# Side-chain replacements in a minibinder against a Providencia DUF3850 protein

The target is a DUF3850 domain-containing protein from Providencia.

Target sequence: MKGVEEFEILDIYFEPILKGNKKAELCRLKNKKYSQGDILRLIELQRVESSNYLVTKTGRVADVRITDVTVANDIYPELPSPPYYLVMSFEVISAVDNKKGLVLM

Starting binder sequence: SLEDRRRIKKFARVLDRLIGRIERGTHRSRIHQRINLIIVEFYISQIEDRRLKRRLMRILQDFVANNPPLEAEDVLAFLKRMRRIVRKSVGLN

Predicted complex (target, then binder):
């Protein structure tokens, strides 16, 4: 989908977000800017059982709206700058399992 | 070198601060632990003593591989182990 920023996330971090237990995630700042109100598409990944570095998409996807962005480097003076790290707070607005054709919430 | 010794002593002080934050209960979430380990990796990377750097990096890599998700109690024990090694390397108690 054009214009929607995608953010790949491992299943161990995705599942709590889908359940509503986790409402924030850590992001290393690259060339993209993240602002309150932006929509992120979280794409669930899983590691291939026979490899520690290969990942595949599970088919689960969640759209979240960013509700806050905090620069972690401002809170942790011990972090090097650069690179910058963001704690993005968000709320889930929709989620689907594309492989099963299911709405998850 | 004198500069490397200064960096290692600074790393020990950083470890004290991270440990203290977890023990006070202010920084116990898993996101805080991921940030703590990014900080640790950075300070290890600054060490010039190749034997010490290699040892510390191996300890970090083994910990990360064996402890997902990173829980505050497990990270606390890890930070204390690392602090002990780092302090010993520069003659601190």
């Amino acid at each position: 989908m054009k214009g929607v920023e995608e953010f790949e996330i491992l299943d161990i971090y995705f599942e709590p977000i889908l359940k509503g237990n986790k409402k924030a995630e850590l992001c290393r700042l690259k060339n993209k800017k993240y602002s309150q109100g932006d929509i992120l598409r979280l794409i669930e990944l899983q590691r291939v059982e026979s490899s520690n570095y290969l990942v595949t998409k599970t088919g689960r996807v969640a759209d979240v709206r960013i509700t806050d962005v905090t620069v972690a480097n401002d809170i942790y003076p011990e972090l090097p700058s650069p690179p910058y790290y963001l704690v993005m707070s968000f709320e889930v607005i929709s989620a689907v399992d594309n492989k099963k054709g299911l709405v998850l919430m | 070198s004198l500069e490397d010794r200064r960096r290692i002593k600074k790393f020990a002080r950083v470890l004290d601060r991270l440990i203290g934050r977890i023990e006070r209960g202010t920084h116990r979430s898993r996101i805080h632990q991921r940030i703590n380990l990014i900080i640790v990796e950075f300070y290890i990377s600054q060490i010039e003593d190749r034997r010490l750097k290699r040892r510390l990096m191996r300890i970090l890599q083994d910990f990360v591989a064996n402890n997902p998700p990173l829980e505050a109690e497990d990270v606390l024990a890890f930070l204390k182990r690392m602090r002990r090694i780092v302090r010993k390397s520069v003659g601190l108690n």

All structures and effects described here were computed, and none was measured in an experiment.

## I31M and I39L

The first variant combined I31M and I39L in the binder's second helix, and the modelled interaction became much weaker. In the parent, Ile31 had packed against target residues Ala24, Glu25 and Val87, and Ile39 against Tyr76, Glu78 and Leu79. No reliable binding pose emerged for the variant. Both new side chains were still hydrophobic, so shape may have mattered at one or both sites.

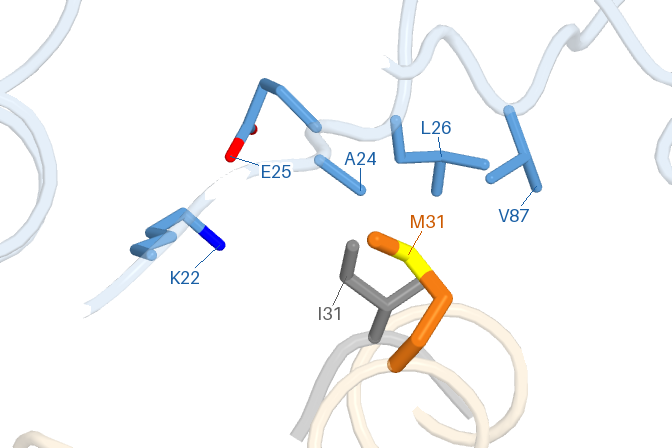
I31M near target residues Ala24, Glu25 and Val87, with the old side chain in gray, the new one in orange and the target's residues in blue. Each close-up shows one of several predicted models, with close polar atoms joined by dashes; the discussion ignores those that don't recur across predictions.

## I31V

Replacing binder Ile31 alone, with I31V, weakened the modelled interaction. Valine kept the contact with target Val87 and reached Leu26, but no longer packed against Ala24 or Glu25. Binder Arg34 also lost its packing on target Tyr13. Valine branches like isoleucine but is one carbon shorter, and that carbon probably helped cover this patch of the target's strands.

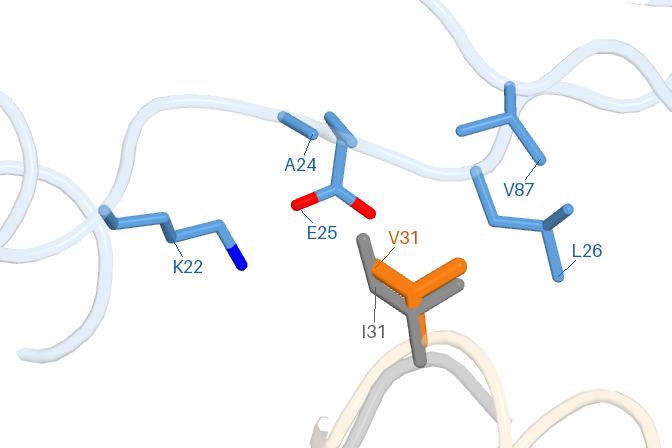
I31V beside target residues Ala24, Glu25, Leu26 and Val87.

## I35L and Y43N

With I35L and Y43N in the second helix, the modelled interaction stayed about the same, and the parent was retained. Ile35 had rested on the target's Leu26, Tyr76 and Leu79; leucine kept the first two and exchanged Leu79 for Ala72. Tyr43 had only grazed target Glu78, and asparagine made no lasting contact.

Around target Tyr76, binder Leu18 gained packing, Asn36 gained a hydrogen bond, and the hydrogen bond from His32 gave way to one involving the backbone. The site seemed able to rearrange around a hydrophobic side chain of equal size.

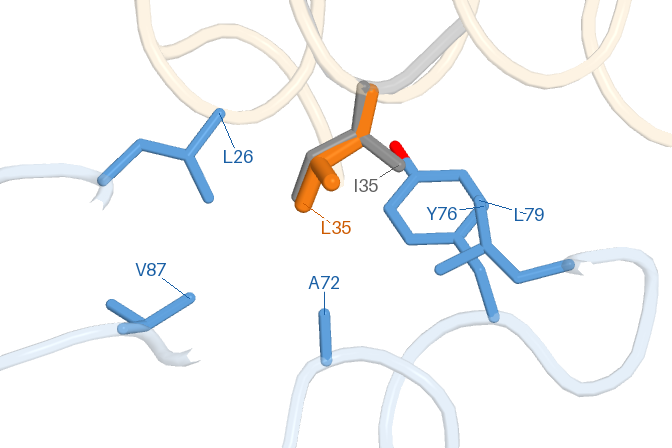
I35L among target residues Leu26, Ala72, Tyr76 and Leu79.

## I35V and F42I

The modelled interaction was far weaker after I35V and F42I, and the complex could not be placed with confidence. Both replacements shrank hydrophobic side chains on the binder's second helix: Ile35 had lain against target Leu26, Tyr76 and Leu79, and Phe42 against Pro80. Too little nonpolar surface may have remained, although the two effects could not be separated.

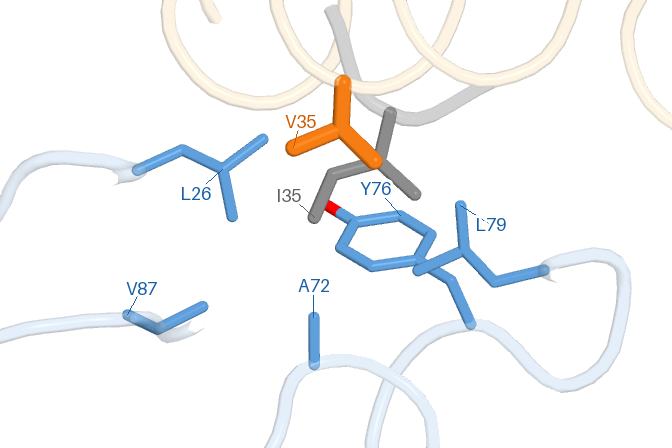
I35V with target residues Leu26, Tyr76 and Leu79.

## H27G and P68L

Two loop replacements, H27G and P68L, strengthened the modelled interaction, and this variant became the parent. Binder His27 had packed on target Tyr76, which glycine scarcely reached, but Arg21 of the first helix now packed on that ring. Leu68 lay against target Ile12, as proline had.

Glycine allows backbone angles that other residues disfavor, and removing a proline also frees a loop. Either change might have let the binder settle better, and neither was tested alone.

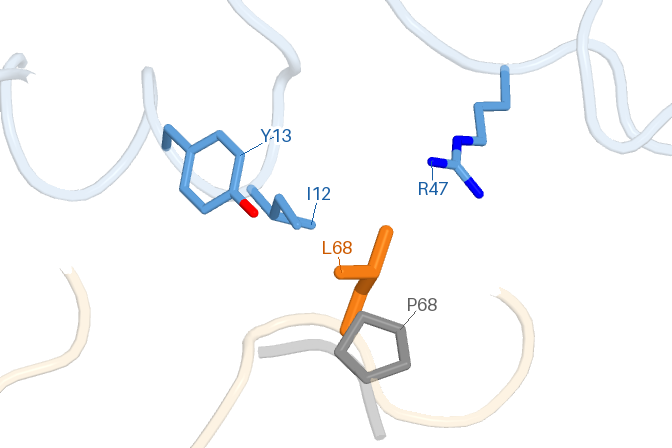
P68L near target residues Ile12, Tyr13 and Arg47.

## R17D and R34Q

Introducing R17D and R34Q made the modelled interaction weaker. In the binder's first helix, Arg17 had formed a salt bridge with target Glu78, whereas aspartate put a second negative charge beside it. In the second helix, Arg34 had packed on target Tyr13 and Leu26 and formed a salt bridge with Glu25, despite lying near the positive Lys22. Glutamine kept only a hydrogen bond to Glu25. Removing the like charge near Lys22 apparently did not make up for two lost salt bridges, the lost packing and a new repulsion.

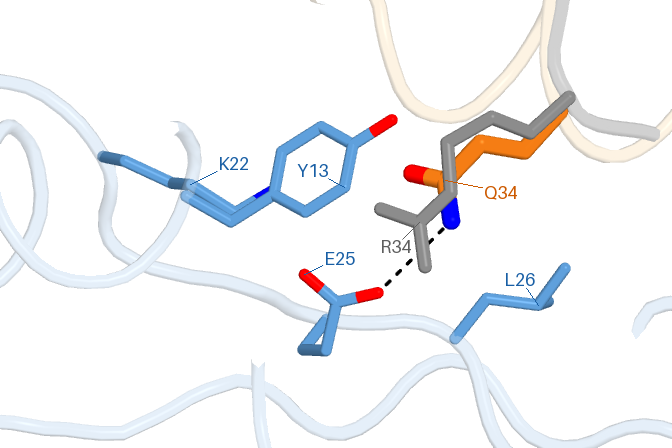
R34Q facing target residues Tyr13, Lys22, Glu25 and Leu26.

## R34F and Y43L

R34F together with Y43L left the modelled interaction much weaker. Phenylalanine could not replace the salt bridge from binder Arg34 to target Glu25, and it made only glancing contact with Tyr13 and Leu26. Leu43 lost the tyrosine's marginal contact with target Glu78, while binder Pro69 took over from Leu68 against target Ile12.

Since position 43 had contributed little contact, position 34 was the likelier cause. A flexible chain with a positive tip can both pack and pair with a carboxylate, whereas a rigid nonpolar ring cannot make that pairing.

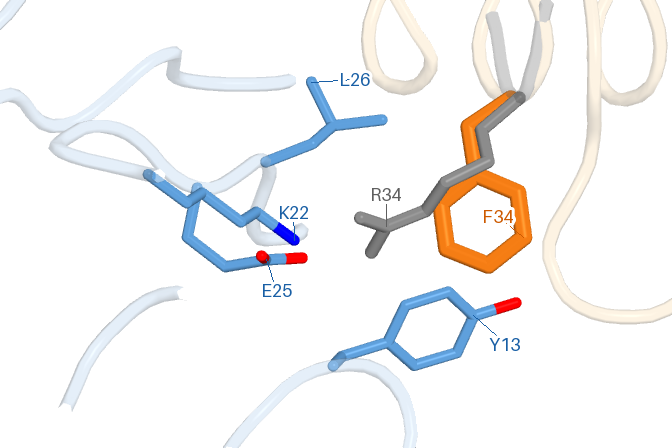
R34F with target residues Tyr13, Lys22, Glu25 and Leu26.

## N36Y and L68W

The aromatic replacements N36Y and L68W sharply weakened the modelled interaction. In the binder's second helix, Asn36 had hardly met target Tyr76, while tyrosine both packed on it and hydrogen bonded to it. In the loop, Trp68 kept leucine's contact with target Ile12 and added Tyr13. However, binder Ile39 stopped packing on Tyr76. The bulky rings may have disturbed the existing fit, but the contacts alone did not explain so large a drop.

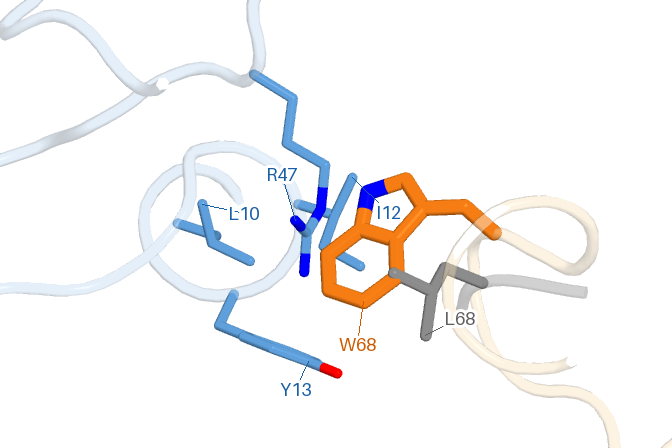
L68W near target residues Leu10, Ile12, Tyr13 and Arg47.

## L68I

L68I left the modelled interaction essentially unchanged, so the parent kept its leucine. Leu68 had packed on target Ile12, whereas isoleucine had no persistent contact with the target. This suggested that the contact from this loop position contributed little.

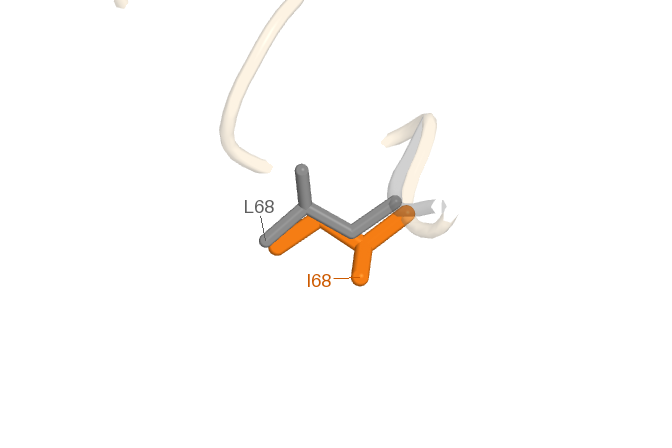
L68I, with the old binder laid onto the new pose and no target residue close enough to be drawn.

## H32D

The modelled interaction grew stronger with H32D, which was carried into the next parent. Histidine at this position in the binder's second helix had packed on target Tyr76 and hydrogen bonded to it, and aspartate did the same. A carboxylate is a good acceptor for a tyrosine hydroxyl, so the bond may have improved, though the unchanged contacts did not establish a reason.

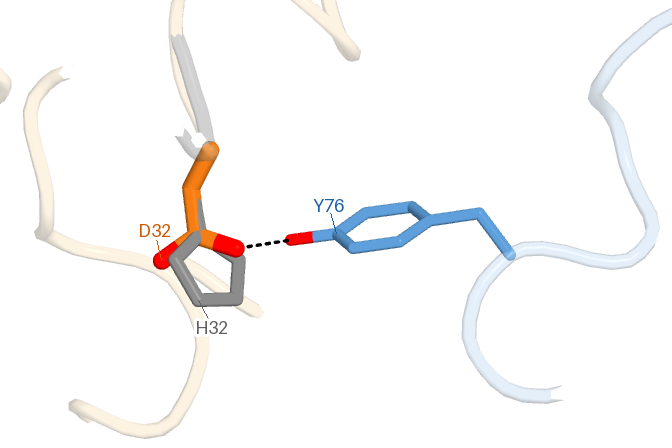
H32D beside target residue Tyr76.

## F42M and Y43W

Changing two neighbors in the second helix, with F42M and Y43W, gave a weaker modelled interaction. Methionine still packed on target Pro80, and tryptophan only brushed Glu78, as tyrosine had, so the contacts offered no clear explanation. Aromatic faces stack well against proline rings, and flexible methionine may have been a poorer partner, but the tryptophan could also have been responsible.

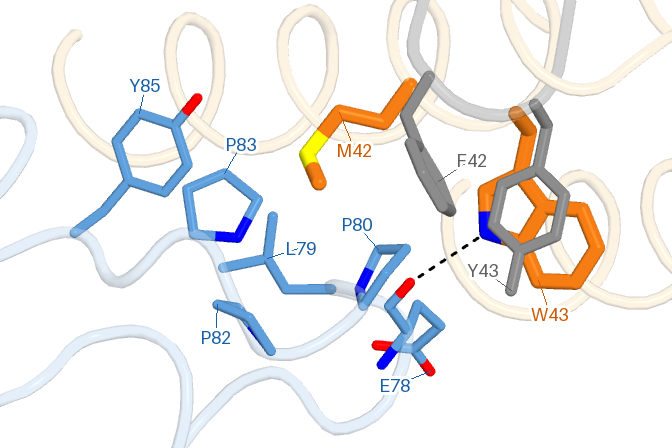
F42M and Y43W near target residues Glu78, Leu79, Pro80 and Tyr85.

## Q61E

Q61E made no appreciable difference to the modelled interaction and was not kept. In the binder's third helix, neither glutamine nor glutamate made steady contact with the target, so the added charge presumably had no partner there to attract or repel.

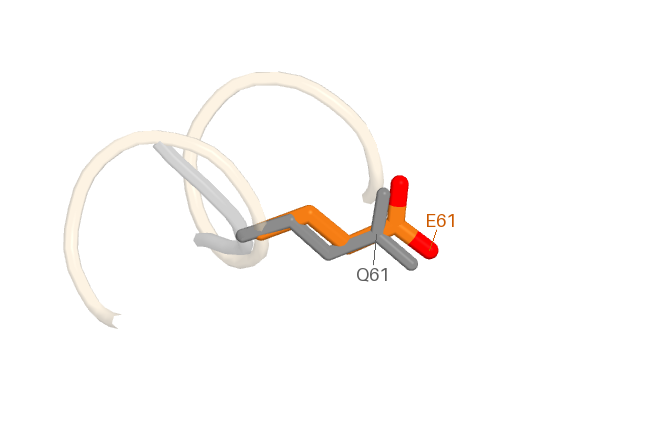
Q61E, with no target residue close enough to be drawn.

## I35Y and L68V

Pairing I35Y with L68V weakened the modelled interaction greatly and yielded no dependable pose. Binder Ile35 had fitted among target Leu26, Tyr76 and Leu79, and Leu68 had touched Ile12. Because the earlier loss of that loop contact had cost little, suspicion fell on position 35, where tyrosine brought a large ring and a polar hydroxyl into a hydrophobic site.

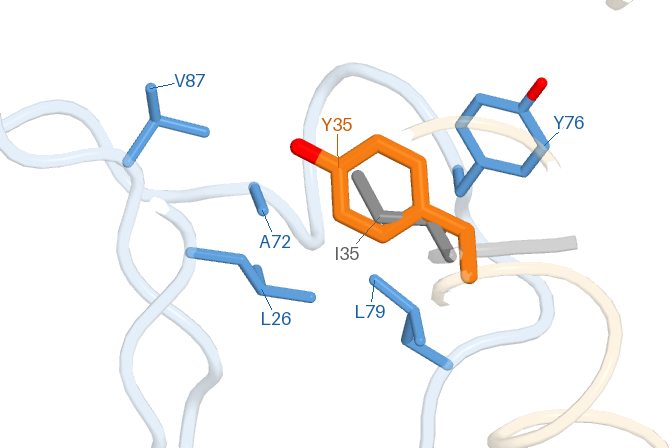
I35Y among target residues Leu26, Ala72, Tyr76 and Leu79.

## I38M and I39H

After I38M and I39H, the modelled interaction was much weaker, with no trustworthy arrangement of the two proteins. On the binder's second helix, Ile38 had packed against target Leu79 and Tyr85, and Ile39 against Tyr76, Glu78 and Leu79. Both compact, branched side chains around Leu79 were thus gone, one exchanged for a flexible chain and the other for a polar ring. Either could have spoiled the fit.

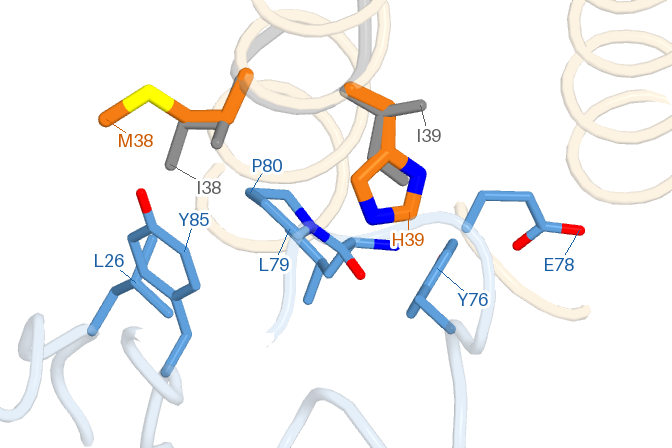
I38M and I39H, with the variant laid onto the earlier design's pose, near target residues Tyr76, Glu78, Leu79 and Tyr85.

## I35T

I35T by itself made the modelled interaction far weaker. Threonine still packed on target Tyr76 and Leu79 but lost Leu26, and binder Arg34 lost its contact with Leu26 too. Threonine is shorter than isoleucine and carries a hydroxyl, so it probably underfilled the site while placing a polar group in nonpolar surroundings. This variant isolated the importance of position 35.

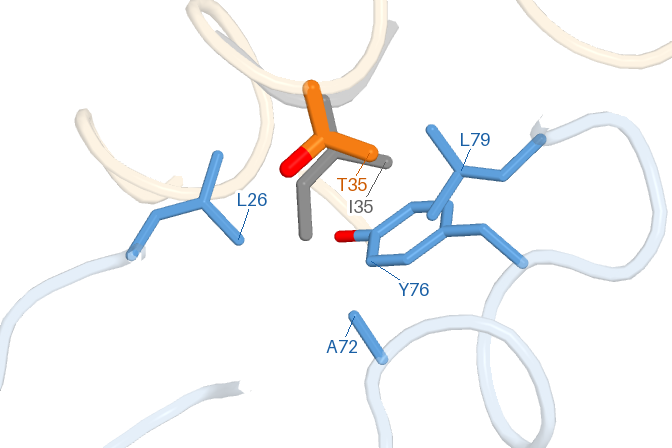
I35T with target residues Leu26, Tyr76 and Leu79.

## R30E and R34K

R30E and R34K, a turn apart on the second helix, made the modelled interaction stronger, and both were kept. Binder Arg30 had made no steady contact with the target. Glutamate formed a salt bridge with target Lys22 and both packed on and hydrogen bonded to Tyr13, although it lay near the negative Glu25. Lys34 preserved the arginine's salt bridge to Glu25 and its packing on Tyr13, and remained close to Lys22. It gave up target Leu26, which binder Ile31 now reached, while Leu68 left target Ile12.

The pair offered an opposite charge to each of the target's Lys22 and Glu25. That complementarity plausibly explained the gain, though neither replacement was tested separately.

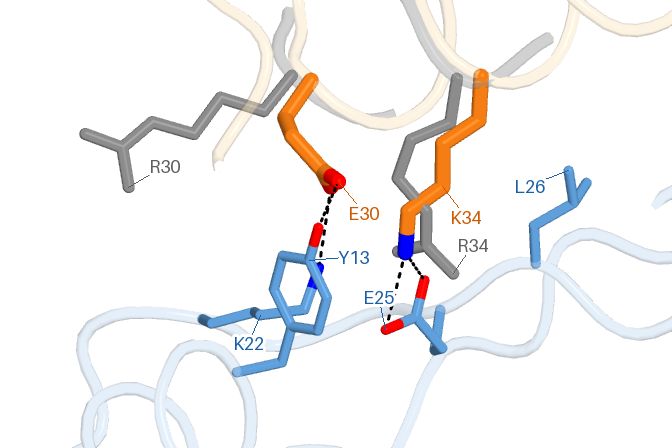
R30E and R34K facing target residues Tyr13, Lys22, Glu25 and Leu26.

## The final design

The best design carried H27G, R30E, H32D, R34K and P68L. Its modelled interaction was much stronger than that of the starting binder, and its interface was predicted with confidence.

Final binder sequence: SLEDRRRIKKFARVLDRLIGRIERGTGRSEIDQKINLIIVEFYISQIEDRRLKRRLMRILQDFVANNLPLEAEDVLAFLKRMRRIVRKSVGLN

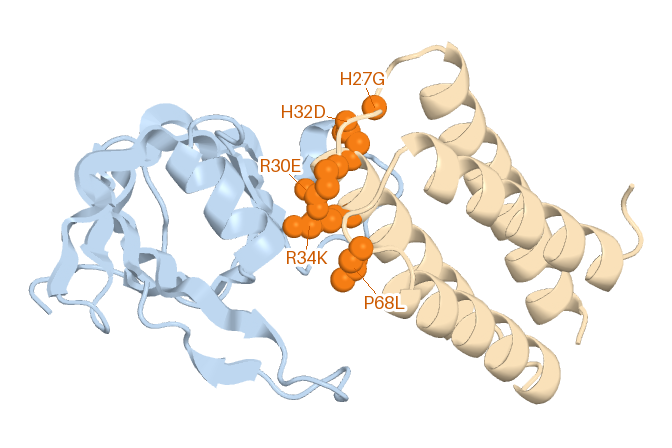
The whole final complex, with the target in pale blue, the binder in pale orange and side chains that differ from the start as orange spheres.

## What the predictions favored

The predictions favored a hydrophobic stripe along the binder's second helix: Ile31 on the target's Ala24, Glu25, Leu26 and Val87; Ile35 on Leu26, Tyr76 and Leu79; Ile38 and Ile39 around Leu79; and Phe42 on Pro80. Position 35 appeared to need a medium-sized aliphatic side chain, with leucine tolerated in one paired variant. The evidence for positions 38, 39 and 42 came only from paired replacements.

Around that stripe, the preferred designs matched the target's polar groups. Binder Glu30 and Lys34 paired with target Lys22 and Glu25, Asp32 hydrogen bonded to Tyr76, and Arg17 and Arg21 formed salt bridges with Glu78, on which binder Val14 packed. Gly27 and Leu68 helped as a pair, although Pro69 ultimately supplied the contact with target Ile12.

The changes to avoid, by these predictions, were shortening Ile31 and putting a small, polar or aromatic side chain at position 35. Variants that removed the positive charge at position 34, put an acid opposite target Glu78, or added large rings at positions 36 and 68 also had weaker modelled interactions, even when the rings brought new contacts.